A nanobody against a bacterial NUDIX hydrolase

The target is a bacterial NUDIX hydrolase with the sequence: MYIAAYLVLIKDGKILLSKRKDTGYQDGNFSLVSGHFDGAETAKQCIIREAKEEANIKLTLDATNEVHVLHQLCPDKEYMGVFLKTDYWSGTIENLKPDKCDELTWFDLDNLPSNMVPEISSALENIKNGIFYSEFGW

The starting nanobody, numbered sequentially like the target, is: QVQLVETGGGLVQAGGSLRLSCATSGFTSNILFSGWYRQAPGKERELVASIFYNGRTNYADSVKGRFTISRDNAKNTISLEMNSLKPDDTAVYYCNIELLDDALADNWGQGTQVTVSS

Here is the predicted structure of the unmutated complex.
Amino acid sequence: MYIAAYLVLIKDGKILLSKRKDTGYQDGNFSLVSGHFDGAETAKQCIIREAKEEANIKLTLDATNEVHVLHQLCPDKEYMGVFLKTDYWSGTIENLKPDKCDELTWFDLDNLPSNMVPEISSALENIKNGIFYSEFGW
Amino acid sequence: QVQLVETGGGLVQAGGSLRLSCATSGFTSNILFSGWYRQAPGKERELVASIFYNGRTNYADSVKGRFTISRDNAKNTISLEMNSLKPDDTAVYYCNIELLDDALADNWGQGTQVTVSS
């Protein structure tokens, strides 16, 4: 069982998406800047670290808030995903993990790409509707 | 006010070693992120090594296996141990920190020159 944090990063009504590459799961589809907890860290600390490592993004604890929890069953793994949202951040977006990410791209919240990772698309819709907890793949 | 002071730079022969130190002060929050950057003449500043609050480290490919970043919380210092130095490592080295309660603020030192002669 794994625990991961996902970044819902907002700028001017757009969301930053991360296209998966060579991960062995949903490659070619858009997800979010994200990663596993390293242990002995909170969800906010985890996503601040991952945002810096993957995208050169600086976040703050006070402006970064948990908005959704996804309990997911994959064919070979079970996840608890914590989604954290912010529109208060800085840095110049860079793809710092090109081995595992094809592109980091802004999309209108009203016009997401058709090739979304399905559970991420589901989570984003639930976030839009104010649903804090959901299950996927059961 | 946050202060960062780099020391330990200098002139060294290729194949040699140096240890850089960054003394940090002027804050009460915990350090979230610490980094050593370098800037060679005519090049952009680049991150060479970093360490997060939980001990996770990252290194640029050009320095992996040769450089080691460490943090001493008791002394409020961030160190960069540089071994097997090459002329291409010649640059001004800067330390940087991000604090838990103000990660958006940039906190940089003045830099220390490292010169590696052939």

All structures and binding outcomes here are computed predictions, and none has been measured.

The first step makes the mutation Y53->F in the starting nanobody, which serves as the template. This CDR2 tyrosine hydrogen-bonds to target E41 and rests against target E41 and Q45. The variant probably underperforms in silico. The model cannot place it reliably, so the missing hydroxyl is only a suspected cause. The template stays.

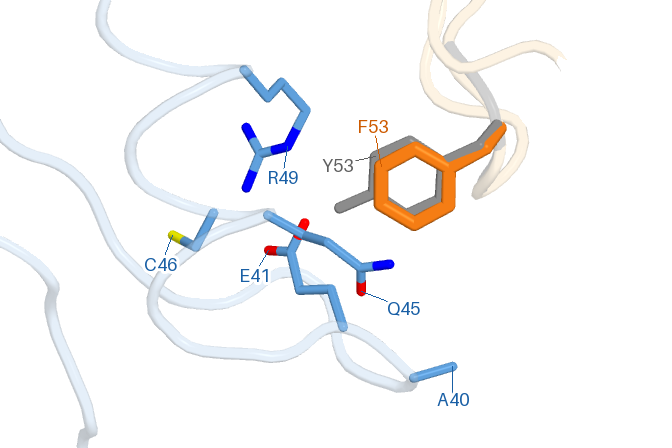
Y53->F near target E41, Q45 and R49, with the old side chain gray, the new one orange and target residues blue. These views use one predicted model apiece and draw its polar contacts as dashes; only those that persist from model to model count as bonds in the text.

The next step pairs L32->N in CDR1 with A103->G in CDR3. The leucine lies against target I48, while the alanine grazes target K58 and L59. Predicted affinity rises sharply, and the pair enters the template. Binder N32 only brushes the target, but the backbone of G103 now hydrogen-bonds to target K58. Binder N58 gains a hydrogen bond to target K97, and binder D102 replaces D106 in a salt bridge with target K58. Glycine may let the loop settle closer, although the two mutations cannot be credited separately.

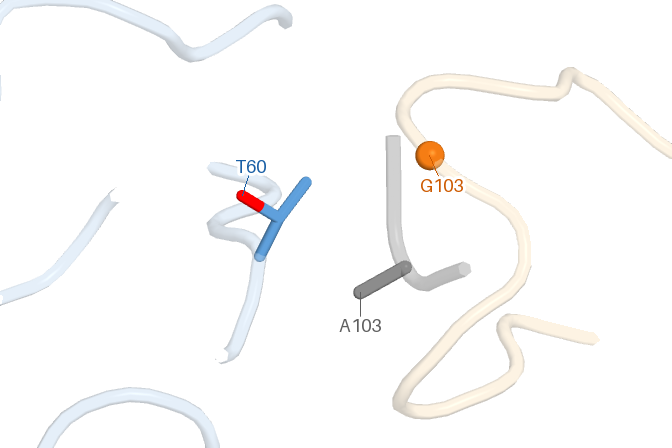
A103->G near target T60, with the old binder laid onto the new pose.

N32->F and G103->V then enlarge both residues, the asparagine that brushes target I48, R49 and K52 and the glycine that bonds to target K58. By the model, this variant is far less likely to bind and is set aside. No dependable pose emerges, and crowding at either site could be responsible.

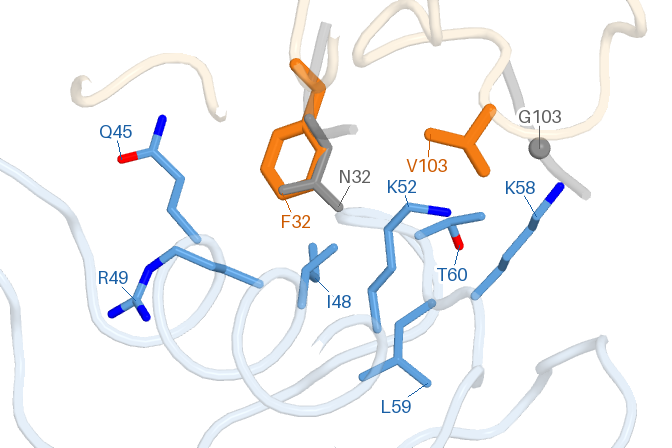
N32->F and G103->V among target I48, R49, K52, K58 and T60.

Y53->F is tried on the current template, where the tyrosine hydrogen-bonds to target E41 and the backbone of target Q45 and leans on target R49. The variant is predicted to bind more weakly, so tyrosine stays. Phenylalanine contacts target E41 and Q45 but has no hydroxyl to bond with, which may be the cost in this setting.

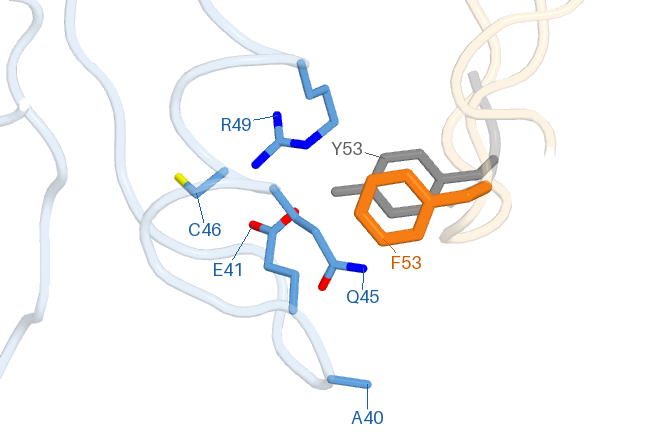
Y53->F beside target E41, Q45 and R49.

G103->D puts a carboxylate on the residue whose backbone bonds to target K58. Predicted affinity falls steeply, and the mutation is dropped. The pose is too uncertain to read, but a nearby lysine is evidently no guarantee that an acid will help, perhaps because there is little room.

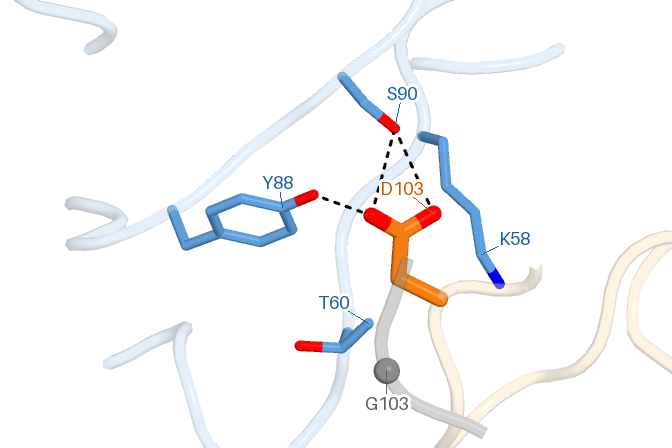
G103->D near target K58, T60, Y88 and S90.

L100->F changes a CDR3 leucine that sits against target I48 and L61. The variant outperforms the template in silico and replaces it. The ring keeps those contacts and also reaches target Q45, so it probably covers this largely hydrophobic patch more fully.

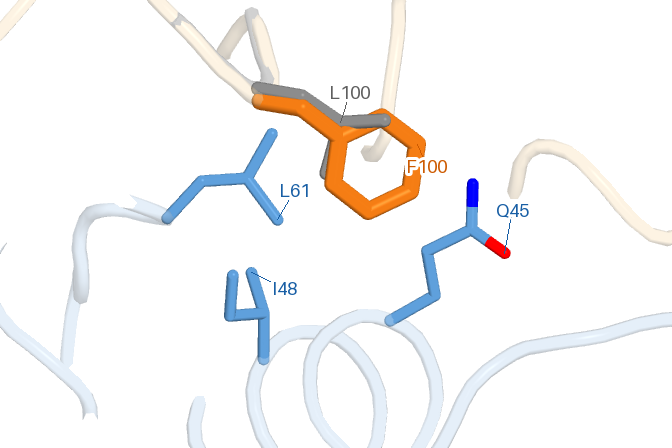
L100->F with target Q45, I48 and L61.

With F100 in place, another step makes Y53->F, at a tyrosine now bonded to target E41 and touching target E41 and R49. Predicted affinity is essentially unchanged, and the template keeps tyrosine. Phenylalanine lies against target E41, Q45 and R49. Ring contact apparently suffices here, so the value of the hydroxyl seems to depend on the rest of the interface.

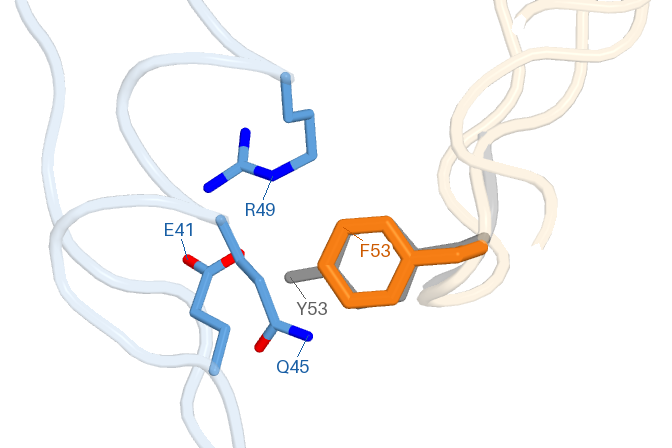
Y53->F with target E41, Q45 and R49.

F100->M exchanges the ring that covers target Q45, I48 and L61 for a flexible chain. The model rates the variant less likely to bind, and F100 remains. Methionine merely skims target Q45 and L61. Together with the leucine result, this suggests that the patch prefers a broad, rigid face to hydrophobicity alone.

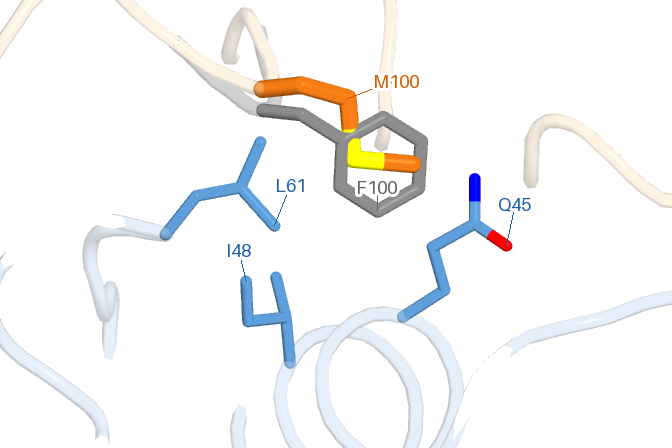
F100->M with target Q45, I48 and L61.

E98->W alters a CDR3 glutamate that contacts target K52 and K58 and forms a salt bridge with the former. The variant is predicted to bind much more weakly and is discarded. Tryptophan still touches both lysines, but the salt bridge is gone, and binder N58 and L104 lose their contacts with target K97 and K58, respectively. A bulky neutral ring is probably a poor partner for this positive surface.

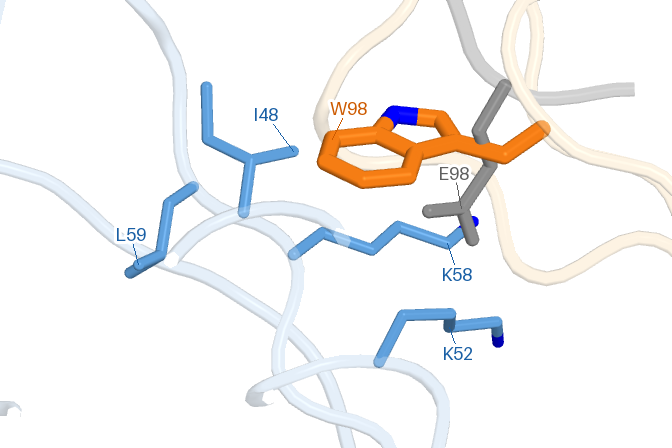
E98->W among target I48, K52, K58 and L59.

G103->L places a hydrophobic side chain at the backbone contact with target K58. It underperforms badly in silico, and glycine stays. The model finds no convincing arrangement. Since aspartate fared similarly, size looks a likelier obstacle than charge.

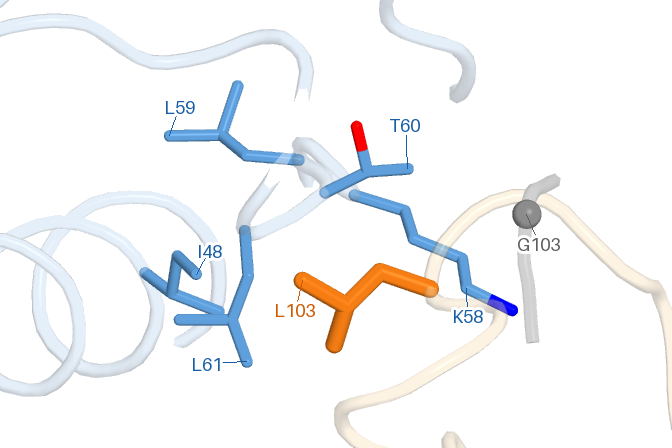
G103->L near target K58, L59, T60 and L61, with the variant laid onto the earlier design's pose.

The following step combines R56->L with G103->D. The CDR2 arginine forms salt bridges with target D38, E50 and E53, despite lying near the like-charged target R49, and the glycine bonds to target K58. Predicted affinity drops far below that of the template, which stands. The complex is poorly defined, and because G103->D was already damaging alone, the arginine's share cannot be judged.

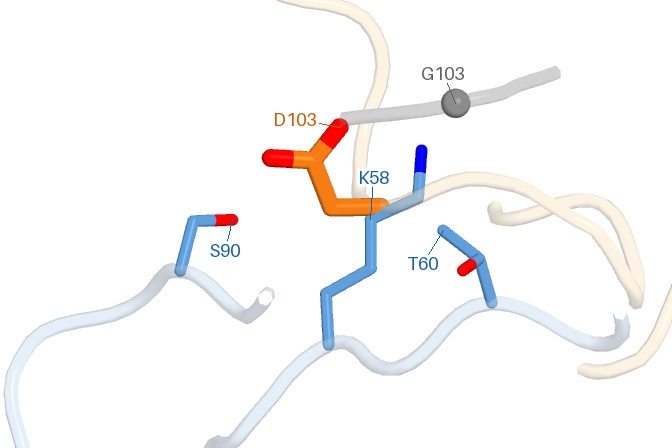
G103->D near target K58, T60 and S90, with the variant laid onto the earlier design's pose.

L99->P changes a CDR3 residue that has only a glancing contact with target K58. The variant is predicted to bind more tightly and becomes the template. Proline itself makes no lasting contact, but binder D101 now hydrogen-bonds to the backbone of target L61 and D62, while binder D102 gives up its salt bridge with target K58. Proline restricts backbone rotation, so it probably acts by shaping the loop and positioning its neighbors.

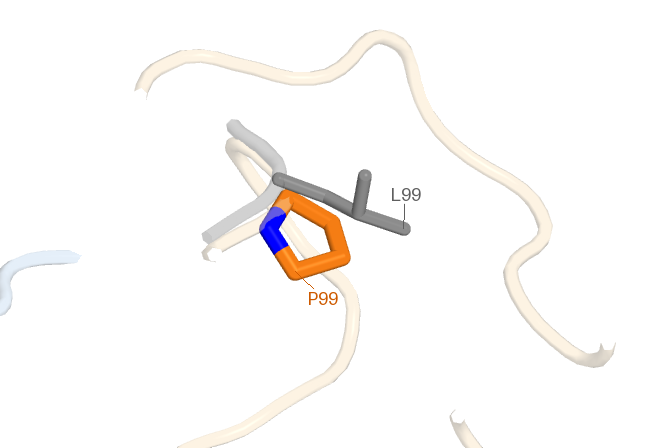
L99->P, with no target residue close enough to be drawn.

N32->F is now made alone, at an asparagine resting on target I48. The variant is much less likely to bind, by the model, and is not kept. The ring touches target I48, R49 and K52, yet binder F100 loses target I48, binder E98 loses close packing with target K52, and binder Y53 loses target R49. The larger residue seems to gain its contacts at the expense of better ones.

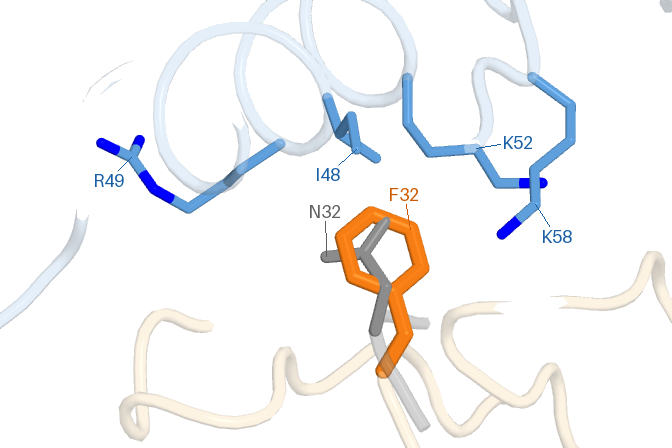
N32->F among target I48, R49, K52 and K58.

E98->D and L104->D come together. The first shortens the acid paired with target K52, and the second charges a CDR3 leucine nestled against target K58, Y88, W89 and S90. Predicted affinity falls heavily, leaving the template unchanged. Without a trustworthy pose, both shorter reach toward the lysine and a charge against an aromatic surface remain possible explanations.

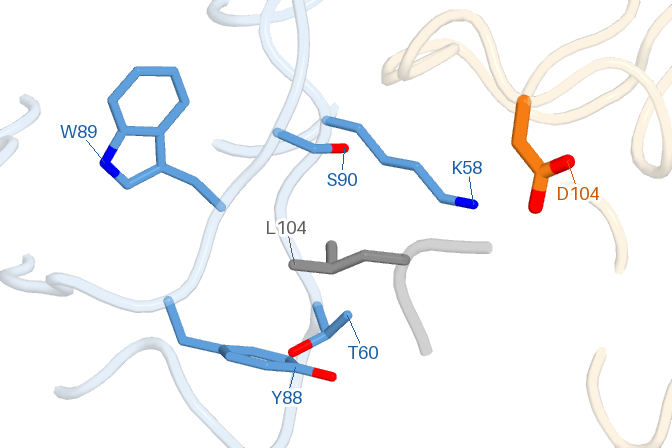
L104->D near target K58, Y88, W89 and S90, with the variant laid onto the earlier design's pose.

D101->Y replaces the aspartate that bonds to the backbone of target L61 and D62, close to the negative charge of the latter. The variant underperforms in silico, so D101 is retained. Tyrosine touches both residues without those hydrogen bonds, and the bond from binder G103 to target K58 also disappears. The backbone bonds apparently outweigh any repulsion between the acids.

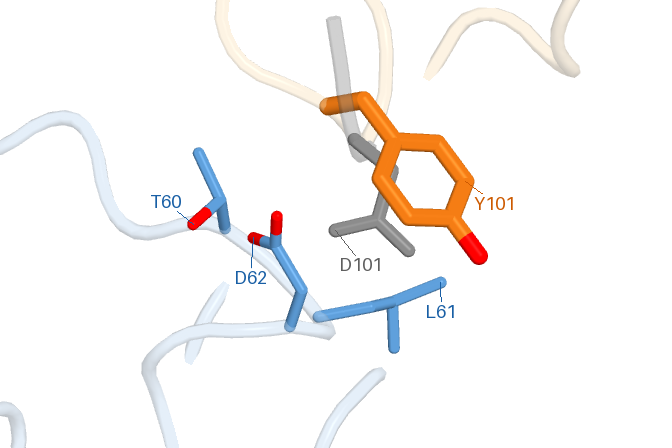
D101->Y beside target T60, L61 and D62.

Y53->N and L104->I alter the tyrosine lying on target E41, Q45 and R49 and the leucine lying on target K58, Y88, W89 and S90. Much weaker binding is predicted, and neither is carried forward. Asparagine makes no consistent contact, isoleucine keeps only target K58, and binder D101 loses its bonds to the target backbone. The missing ring or the altered branching could each contribute.

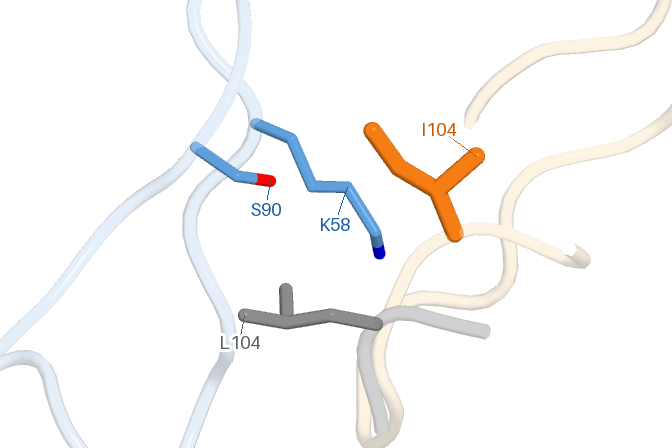
L104->I near target K58 and S90, with the old binder laid onto the new pose.

G103->L is tried in the proline-containing loop, where glycine still bonds to target K58. Predicted affinity falls sharply, and glycine is kept. No reliable complex is found, which suggests that proline has not made this position any more tolerant of bulk.

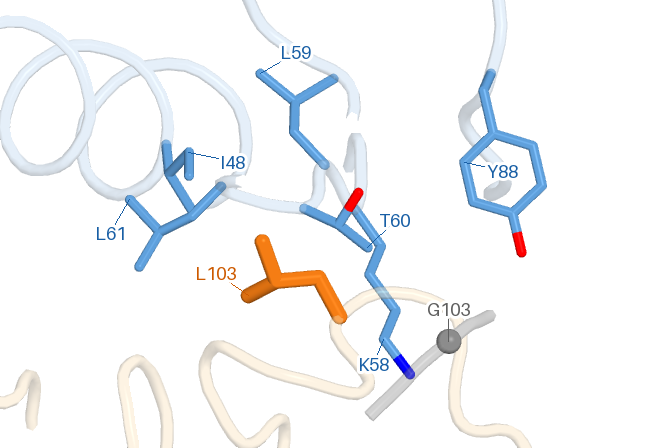
G103->L near target K58, L59, T60 and L61, with the variant laid onto the earlier design's pose.

R56->H and L104->S change the arginine bridging target D38 and E53 and the leucine against target K58, Y88, W89 and S90. The variant falls far short of the template in silico and is set aside. Histidine hydrogen-bonds to target E53 but forms no salt bridge, serine scarcely reaches target K58, and binder D101 again loses its backbone bonds. Lost charge pairing and lost hydrophobic contact are both plausible causes.

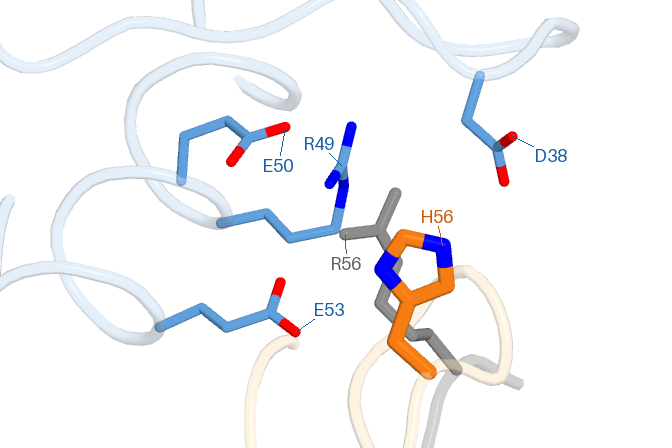
R56->H among target D38, R49, E50 and E53.

The best design carries L32->N, L99->P, L100->F and A103->G, and is predicted to bind far more tightly than the starting nanobody. Its sequence is: QVQLVETGGGLVQAGGSLRLSCATSGFTSNINFSGWYRQAPGKERELVASIFYNGRTNYADSVKGRFTISRDNAKNTISLEMNSLKPDDTAVYYCNIEPFDDGLADNWGQGTQVTVSS

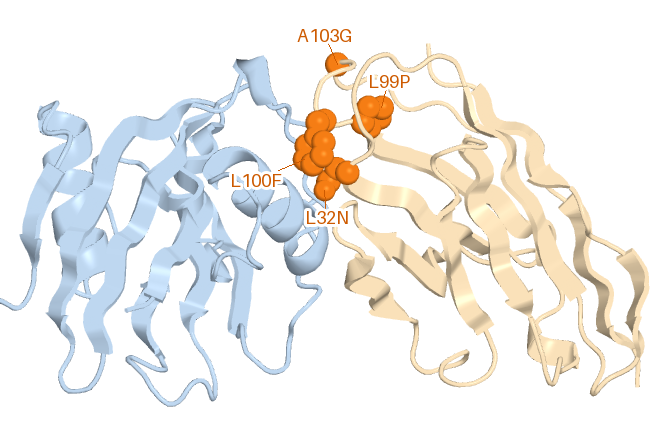
The whole final complex, with the target pale blue, the binder pale orange and side chains that differ from the start as orange spheres.

For this target, the predictions favor a CDR3 that combines close backbone contact with a few well-matched side chains. Phenylalanine at binder position 100 covers target Q45, I48 and L61, glutamate at 98 pairs with target K52, and aspartate at 101 bonds to the target backbone at L61 and D62, apparently helped by proline at 99. Glycine at 103 lies close to target K58, and leucine at 104 meets target Y88 and W89.

In CDR2, the favored design presents arginine at 56 to target D38 and E53 and an aromatic ring at 53 to target E41, Q45 and R49, with tyrosine the safer choice. The evidence for binder R56 and L104 is less direct, since each was changed only alongside another mutation. The predictions argue against side chains larger than alanine at 103, a bulky ring at 32, 98 or 101, and methionine at 100. Added contact appears to help only when it leaves the neighboring contacts intact.